# Minibinder mutations against a Chitinophaga sancti DUF3828 domain-containing protein

Target sequence: MKTNFPTSFLACVLTVFSYACSAQSPAPVDKAAIMLKQFYTAYITVIAGDINTAKEEKIRKQYVTAKLLKRIQVLTDKEELDYDLFLHAQDADTRVLPYLKIVKDPKKPDTYTVTYGDSFTKHDASIKVHVIKEGENYKIDNVLN

Starting binder sequence: EEEEEEEAENILILLIILQLVRREMREEYGPAFLFRFPPPPNKELWRFYQSVRRLLREFEEEEEEEE

Predicted complex (target, then binder):
Amino acid sequence: MKTNFPTSFLACVLTVFSYACSAQSPAPVDKAAIMLKQFYTAYITVIAGDINTAKEEKIRKQYVTAKLLKRIQVLTDKEELDYDLFLHAQDADTRVLPYLKIVKDPKKPDTYTVTYGDSFTKHDASIKVHVIKEGENYKIDNVLN
Amino acid sequence: EEEEEEEAENILILLIILQLVRREMREEYGPAFLFRFPPPPNKELWRFYQSVRRLLREFEEEEEEEE
């Protein structure tokens, strides 16, 4: 019943350790989170610089659905939106980029929280976005807050 | 022509004013002033910003037109 502890236990431990190491695999890549990091990095950079409306539009079209862009235009025309919906701010600065975080919502499917720090207020912007896949591309289709 | 040159000069002046305002706001309120915390969103500044961007886009579209 009981084996000789020193010799048998050591051999079992080494065998089990080898199996445990080989059974671990890297976490799956979250392509939607990668898209969001790419979008916010590019968008914050272009908004922070000298005005470049063509580049802004190109970035928005690449990462945001046409339906959401049209809705943002409607809200803007009605003067019901007085900040950039994706940034929750009226301007941007590349100094926030090191603090950019993308976190998947644990309860809501295809939903992410985007945050970046503000050293002056010590509060993070907290933006909830929903993402869909259009063909092979991931795009933001809604900003929930 | 004289009218087109005056329009370009007016747009440039507006861009300079806008960039000076943006620099002041960033220095006072931080890299991205957030509407949810002080300061609140400035509706007039936002409208001015959007108006300058609209004028620039219209001017660029006029230059892209062929003869």

The target site included a loop bearing Ile51, the helix after it (Thr53, Glu56, Arg60), an acidic stretch from Glu79 to Asp93, and Tyr116, Phe120 and His123. The binder met it with three helices and a loop, and served as the first working design. All structures were predicted, and every effect came from comparing modelled interfaces rather than from measurement.

## 1. F37W

Binder loop residue Phe37 rested against target His123. With tryptophan there, predicted affinity was about the same, and the working design stood. The larger ring only grazed His123 and the binder shifted, so the extra bulk apparently found no use.

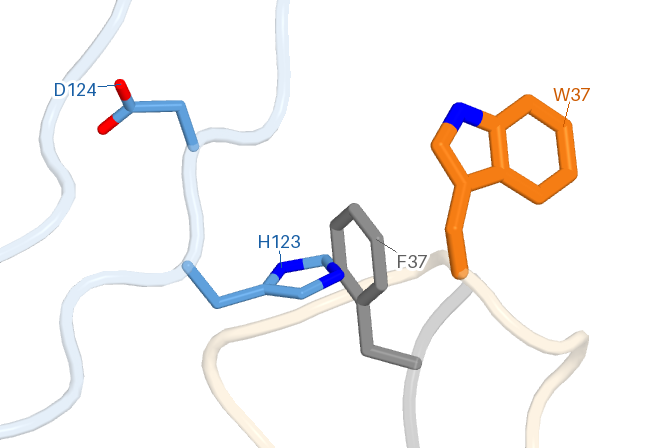
F37W near target His123 and Asp124, with the old side chain gray, the new one orange and target residues blue. Throughout, dashed lines are the polar contacts of just the one model drawn; the text counts only contacts that most of the models share.

## 2. N42M+E60Q

Binder loop residue Asn42 hydrogen-bonded through its backbone to target Gln90, while Glu60, in helix 3, hardly reached target Thr53. The calculation disfavored the pair. Met42 kept the backbone bond and Gln60 gained a hydrogen bond to Thr53, so these contacts did not explain the decline.

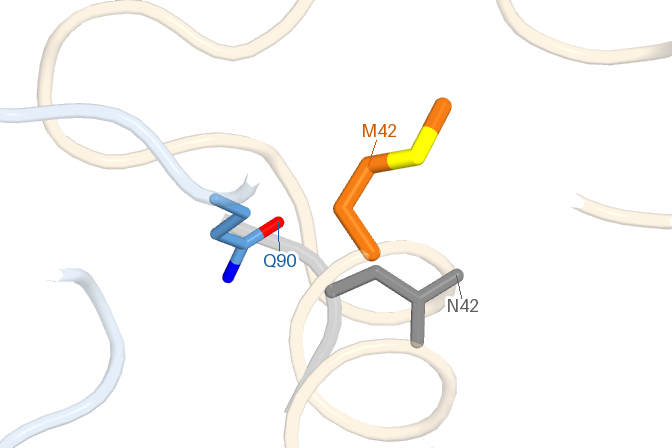
N42M beside target Gln90.

## 3. W46N

Trp46, in binder helix 3, lay against target Asp82, Tyr83, Asp84 and Gln90 and hydrogen-bonded to the Leu81 backbone. Asparagine was predicted to impair binding severely. The model could no longer place the binder reliably, probably because a small amide could not replace the broad indole as an anchor.

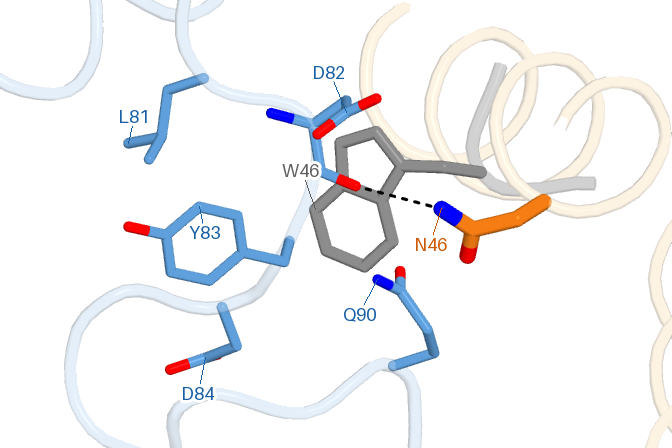
W46N with target Leu81, Asp82, Tyr83, Asp84 and Gln90.

## 4. F33L

Phe33, in binder helix 2, had no consistent contact with the target. The leucine variant was superior by the score and became the working design. In a shifted pose, Leu33 nestled against target Gln90 and Asp91 and formed backbone-to-backbone hydrogen bonds with them. The smaller side chain probably let the two main chains approach.

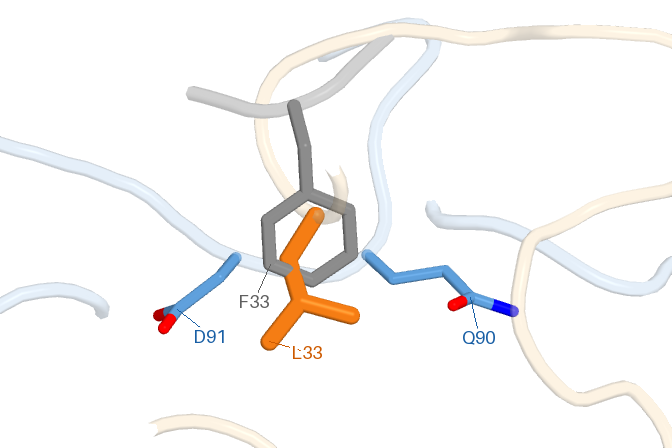
F33L beside target Gln90 and Asp91.

## 5. L18I+R22G

In binder helix 1, Leu18 and Arg22 both touched target Ile51, and Arg22 hydrogen-bonded to the backbone of target Ile47 and Gly49. The double mutant was expected to be a much weaker binder. No dependable pose emerged. Glycine removes arginine's hydrogen-bond donors and tends to destabilize helices, making it the likelier cause, though neither mutation was tested alone.

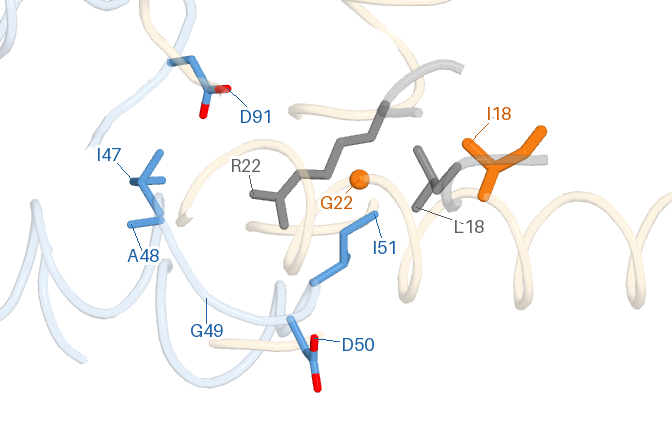
L18I+R22G laid onto the earlier pose, near target Ile47, Gly49 and Ile51.

## 6. R36P+F37G

In the binder loop, Arg36 lay against target Tyr83 and His88, bonding to the latter backbone to backbone; Phe37 now had no stable contact. The pair was predicted to improve binding and was carried forward. Pro36 touched target Ala125, and Gly37 took over the His88 backbone bond. Rigid proline beside flexible glycine may have reshaped the loop favorably.

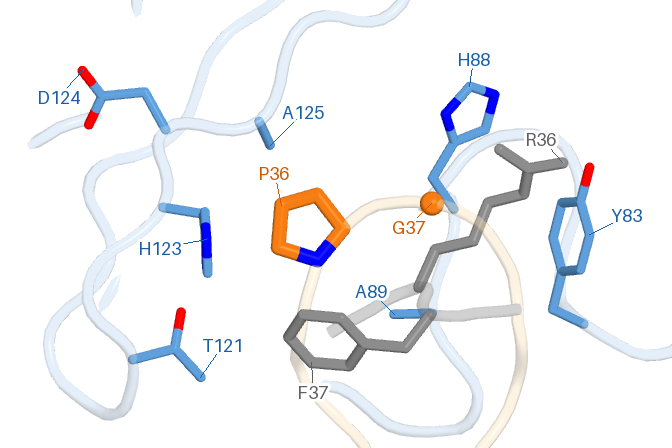
R36P+F37G with target Tyr83, His88 and Ala125.

## 7. W46F+E60A

Binder Trp46 still covered target Asp82, Tyr83, Asp84 and Gln90, and binder Glu60 now hydrogen-bonded to target Thr53. Predicted affinity was far lower after these mutations. Phe46 reached the same residues, but Ala60 lost its contact, and binder Arg47 lost its salt bridge to target Glu79. The smaller ring may have anchored less firmly, although E60A could have contributed.

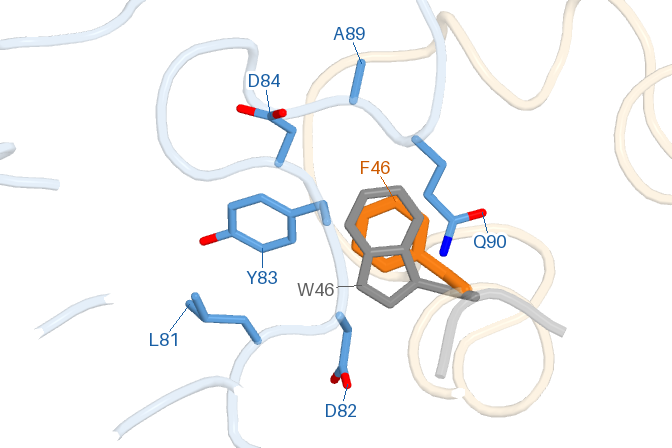
W46F with target Asp82, Tyr83, Asp84 and Gln90.

## 8. R53Q

Arg53, in binder helix 3, leaned on target Thr53 and formed a salt bridge with target Glu56. Glutamine left the score essentially level and was not adopted. It kept the Thr53 contact and hydrogen-bonded to Glu56, suggesting that a long polar side chain could serve without a charge.

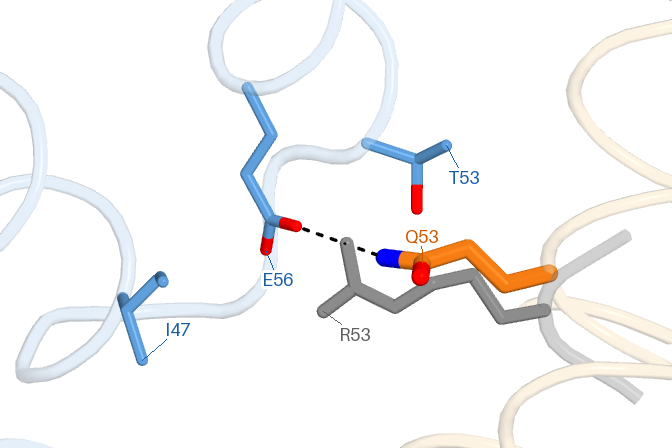
R53Q beside target Thr53 and Glu56.

## 9. L33R

Binder Leu33 sat against target Gln90 and Asp91, with backbone bonds to both. Arginine proved inferior by the score. It kept those bonds and added a salt bridge to Asp91, but stopped packing against Gln90, while binder Leu15 and Tyr49 left target Ile51. Close fit apparently mattered more here than complementary charge.

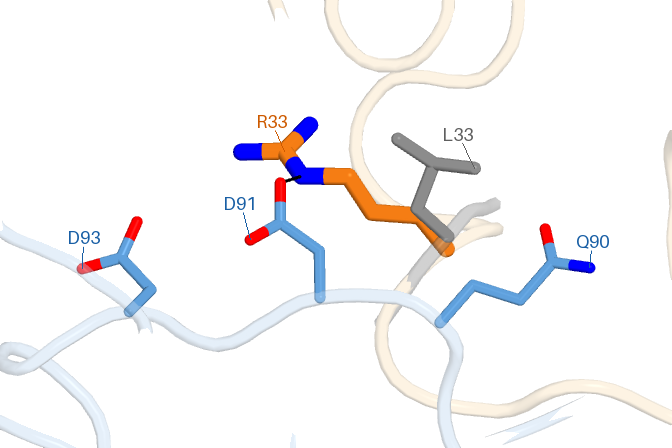
L33R near target Gln90, Asp91 and Asp93.

## 10. G37T

Binder Gly37 shared a backbone hydrogen bond with target His88. The calculation rated threonine about equal, so glycine stayed. Thr37 made no lasting contact, which suggested that the His88 bond was dispensable and did not explain the gain in round 6.

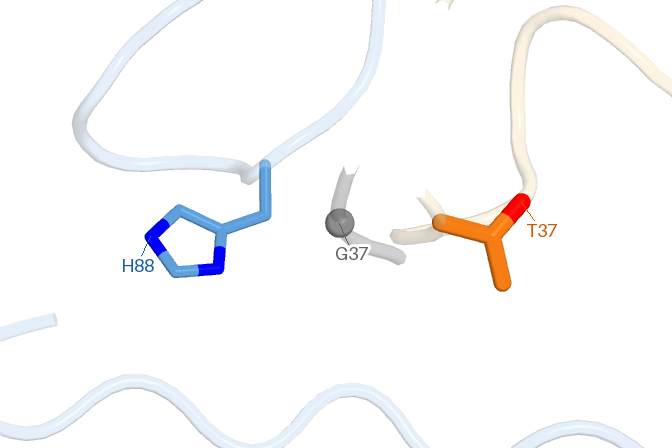
G37T beside target His88.

## 11. L34M+P39T

Leu34, in binder helix 2, touched target Asp91, Ala92, Asp93 and Phe120; Pro39, in the loop, had no regular partner. The calculation favored this variant, which became the working design. Met34 kept the Asp91 to Asp93 contacts but not Phe120, and Thr39 gained none. The contacts offered no clear explanation, and neither mutation could be credited separately.

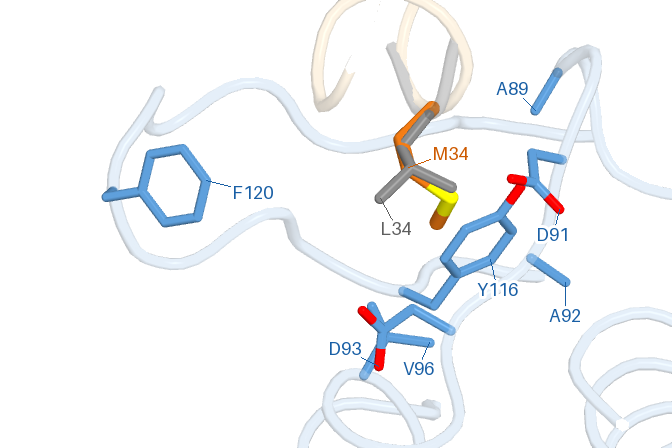
L34M with target Asp91, Ala92, Asp93 and Phe120.

## 12. F35L+Y49R

Phe35, in binder helix 2, contacted target His123, and Tyr49, in helix 3, contacted target Ile51. Together the mutations were predicted to impair binding greatly. Leu35 still met His123, while Arg49 traded Ile51 for a salt bridge with target Glu56. Several binder contacts with target Gln90 disappeared, so the new pairing may have disturbed the wider fit.

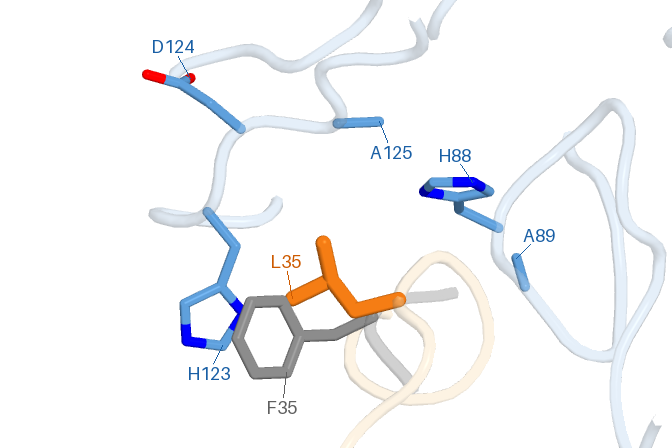
F35L near target His88, Ala89 and His123.

## 13. Y49R+L56Q

Binder Tyr49 lay on target Ile51, and Leu56, further along helix 3, on target Thr53. A far weaker binder was expected from this combination. Arg49 again paired with target Glu56, Gln56 hydrogen-bonded to Thr53, and binder Leu33 lost hold of target Gln90. Two large declines sharing Y49R cast suspicion on arginine here, without isolating it.

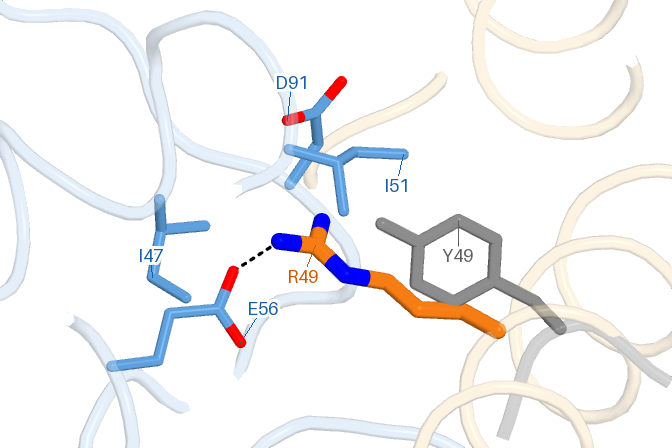
Y49R with target Ile47, Ile51 and Glu56.

## 14. W46M+R53H

Binder Trp46 spanned target Asp82 to Asp84 and Gln90. Binder Arg53 touched target Thr53 and paired with Glu56, close to the like-charged target Arg60. The variant was strongly disfavored by the calculation. Met46 retained only Gln90, and His53 only Thr53. Both the indole's breadth and the reach to Glu56 were gone, and either loss could have mattered.

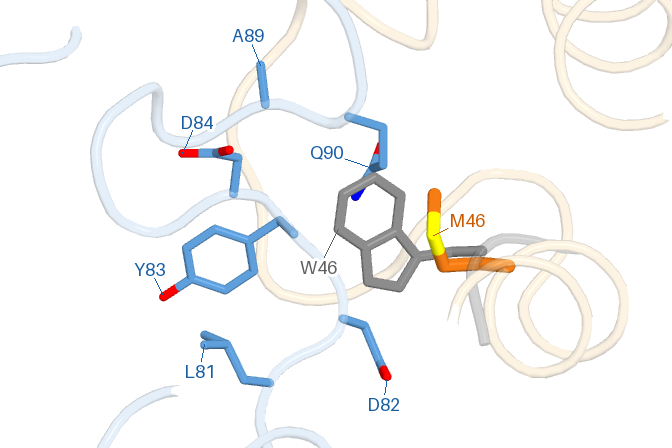
W46M with target Asp82, Tyr83, Asp84 and Gln90.

## 15. L33R+R53N

Binder Leu33 contacted target Gln90 and Asp91, while binder Arg53 engaged target Thr53 and Glu56. Predicted affinity fell sharply. Arg33 had no persistent contact, and Asn53 touched target Ile51 instead of its former partners. The drop exceeded that for L33R in round 9, hinting that asparagine was too short, though the working design had changed in between.

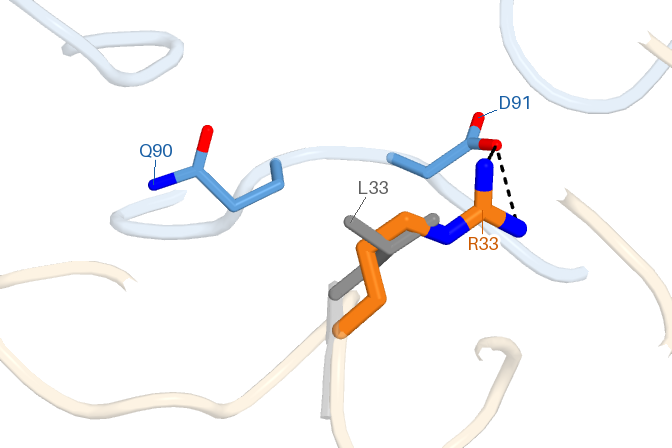
L33R beside target Gln90 and Asp91.

## 16. P31D+L56Q

Pro31, in binder helix 2, rested on target Phe120, and binder Leu56 on target Thr53. This pair was inferior by the score. Asp31 formed a salt bridge with target Arg95, and Gln56 a hydrogen bond with Thr53. These solvent-competed polar interactions probably did not repay the lost nonpolar packing.

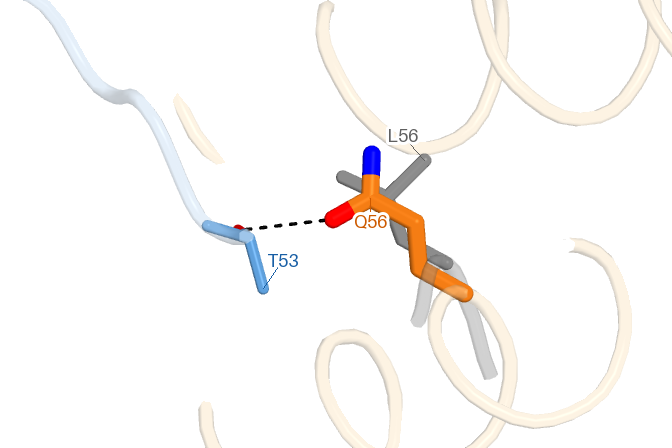
L56Q beside target Thr53.

## 17. V52I+R53N

Val52, in binder helix 3, had no sustained target contact, while neighboring Arg53 met target Thr53 and Glu56. The mutations were predicted to impair binding markedly. Ile52 gained no contact, and Asn53 again turned to target Ile51. The pose shifted, and binder Leu15, Leu18 and Gln19 all left Ile51. As in round 15, the short asparagine was a plausible but unproven cause.

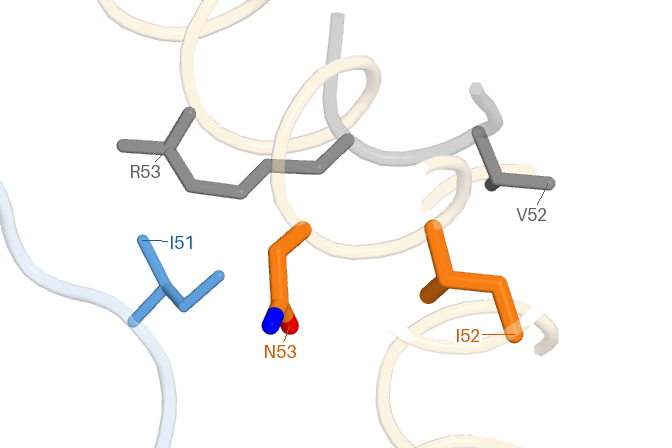
V52I+R53N near target Ile51, with the old binder laid onto the new pose.

## What the predictions favor

The best design came from round 11 and carried F33L+L34M+R36P+F37G+P39T. It was far superior to the start by the score, with a confidently modelled interface.

Final binder sequence: EEEEEEEAENILILLIILQLVRREMREEYGPALMFPGPTPPNKELWRFYQSVRRLLREFEEEEEEEE

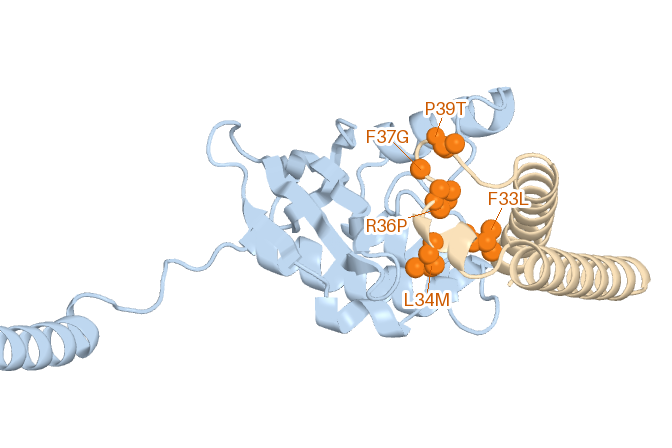
The final complex, with the target pale blue, the binder pale orange and side chains that differ from the start as orange spheres.

The predictions favored tryptophan at binder position 46, spread across target Asp82 to Asp84 and Gln90; every variant replacing it fared much worse. Position 33 suited leucine, better than phenylalanine or arginine, for close packing and backbone pairing at target Gln90. Position 53 appeared to need a polar side chain long enough to reach target Glu56, either arginine or glutamine.

Evidence from paired mutations supported keeping binder Leu18, Arg22 and Tyr49 around target Ile51, with Arg22 bonding to the nearby target backbone. It likewise supported nonpolar binder Pro31 and Leu56 against target Phe120 and Thr53. All accepted mutations lay in helix 2 and the following loop, where Pro36 with Gly37 and Met34 with Thr39 helped as pairs, and position 37 was tolerant.

The changes to avoid were shrinking binder Trp46, Arg22 or Arg53 to short side chains and trading packing for charge. Although the site is acidic, variants with new arginines at binder positions 33 or 49 were always predicted to bind more weakly, even when they formed salt bridges.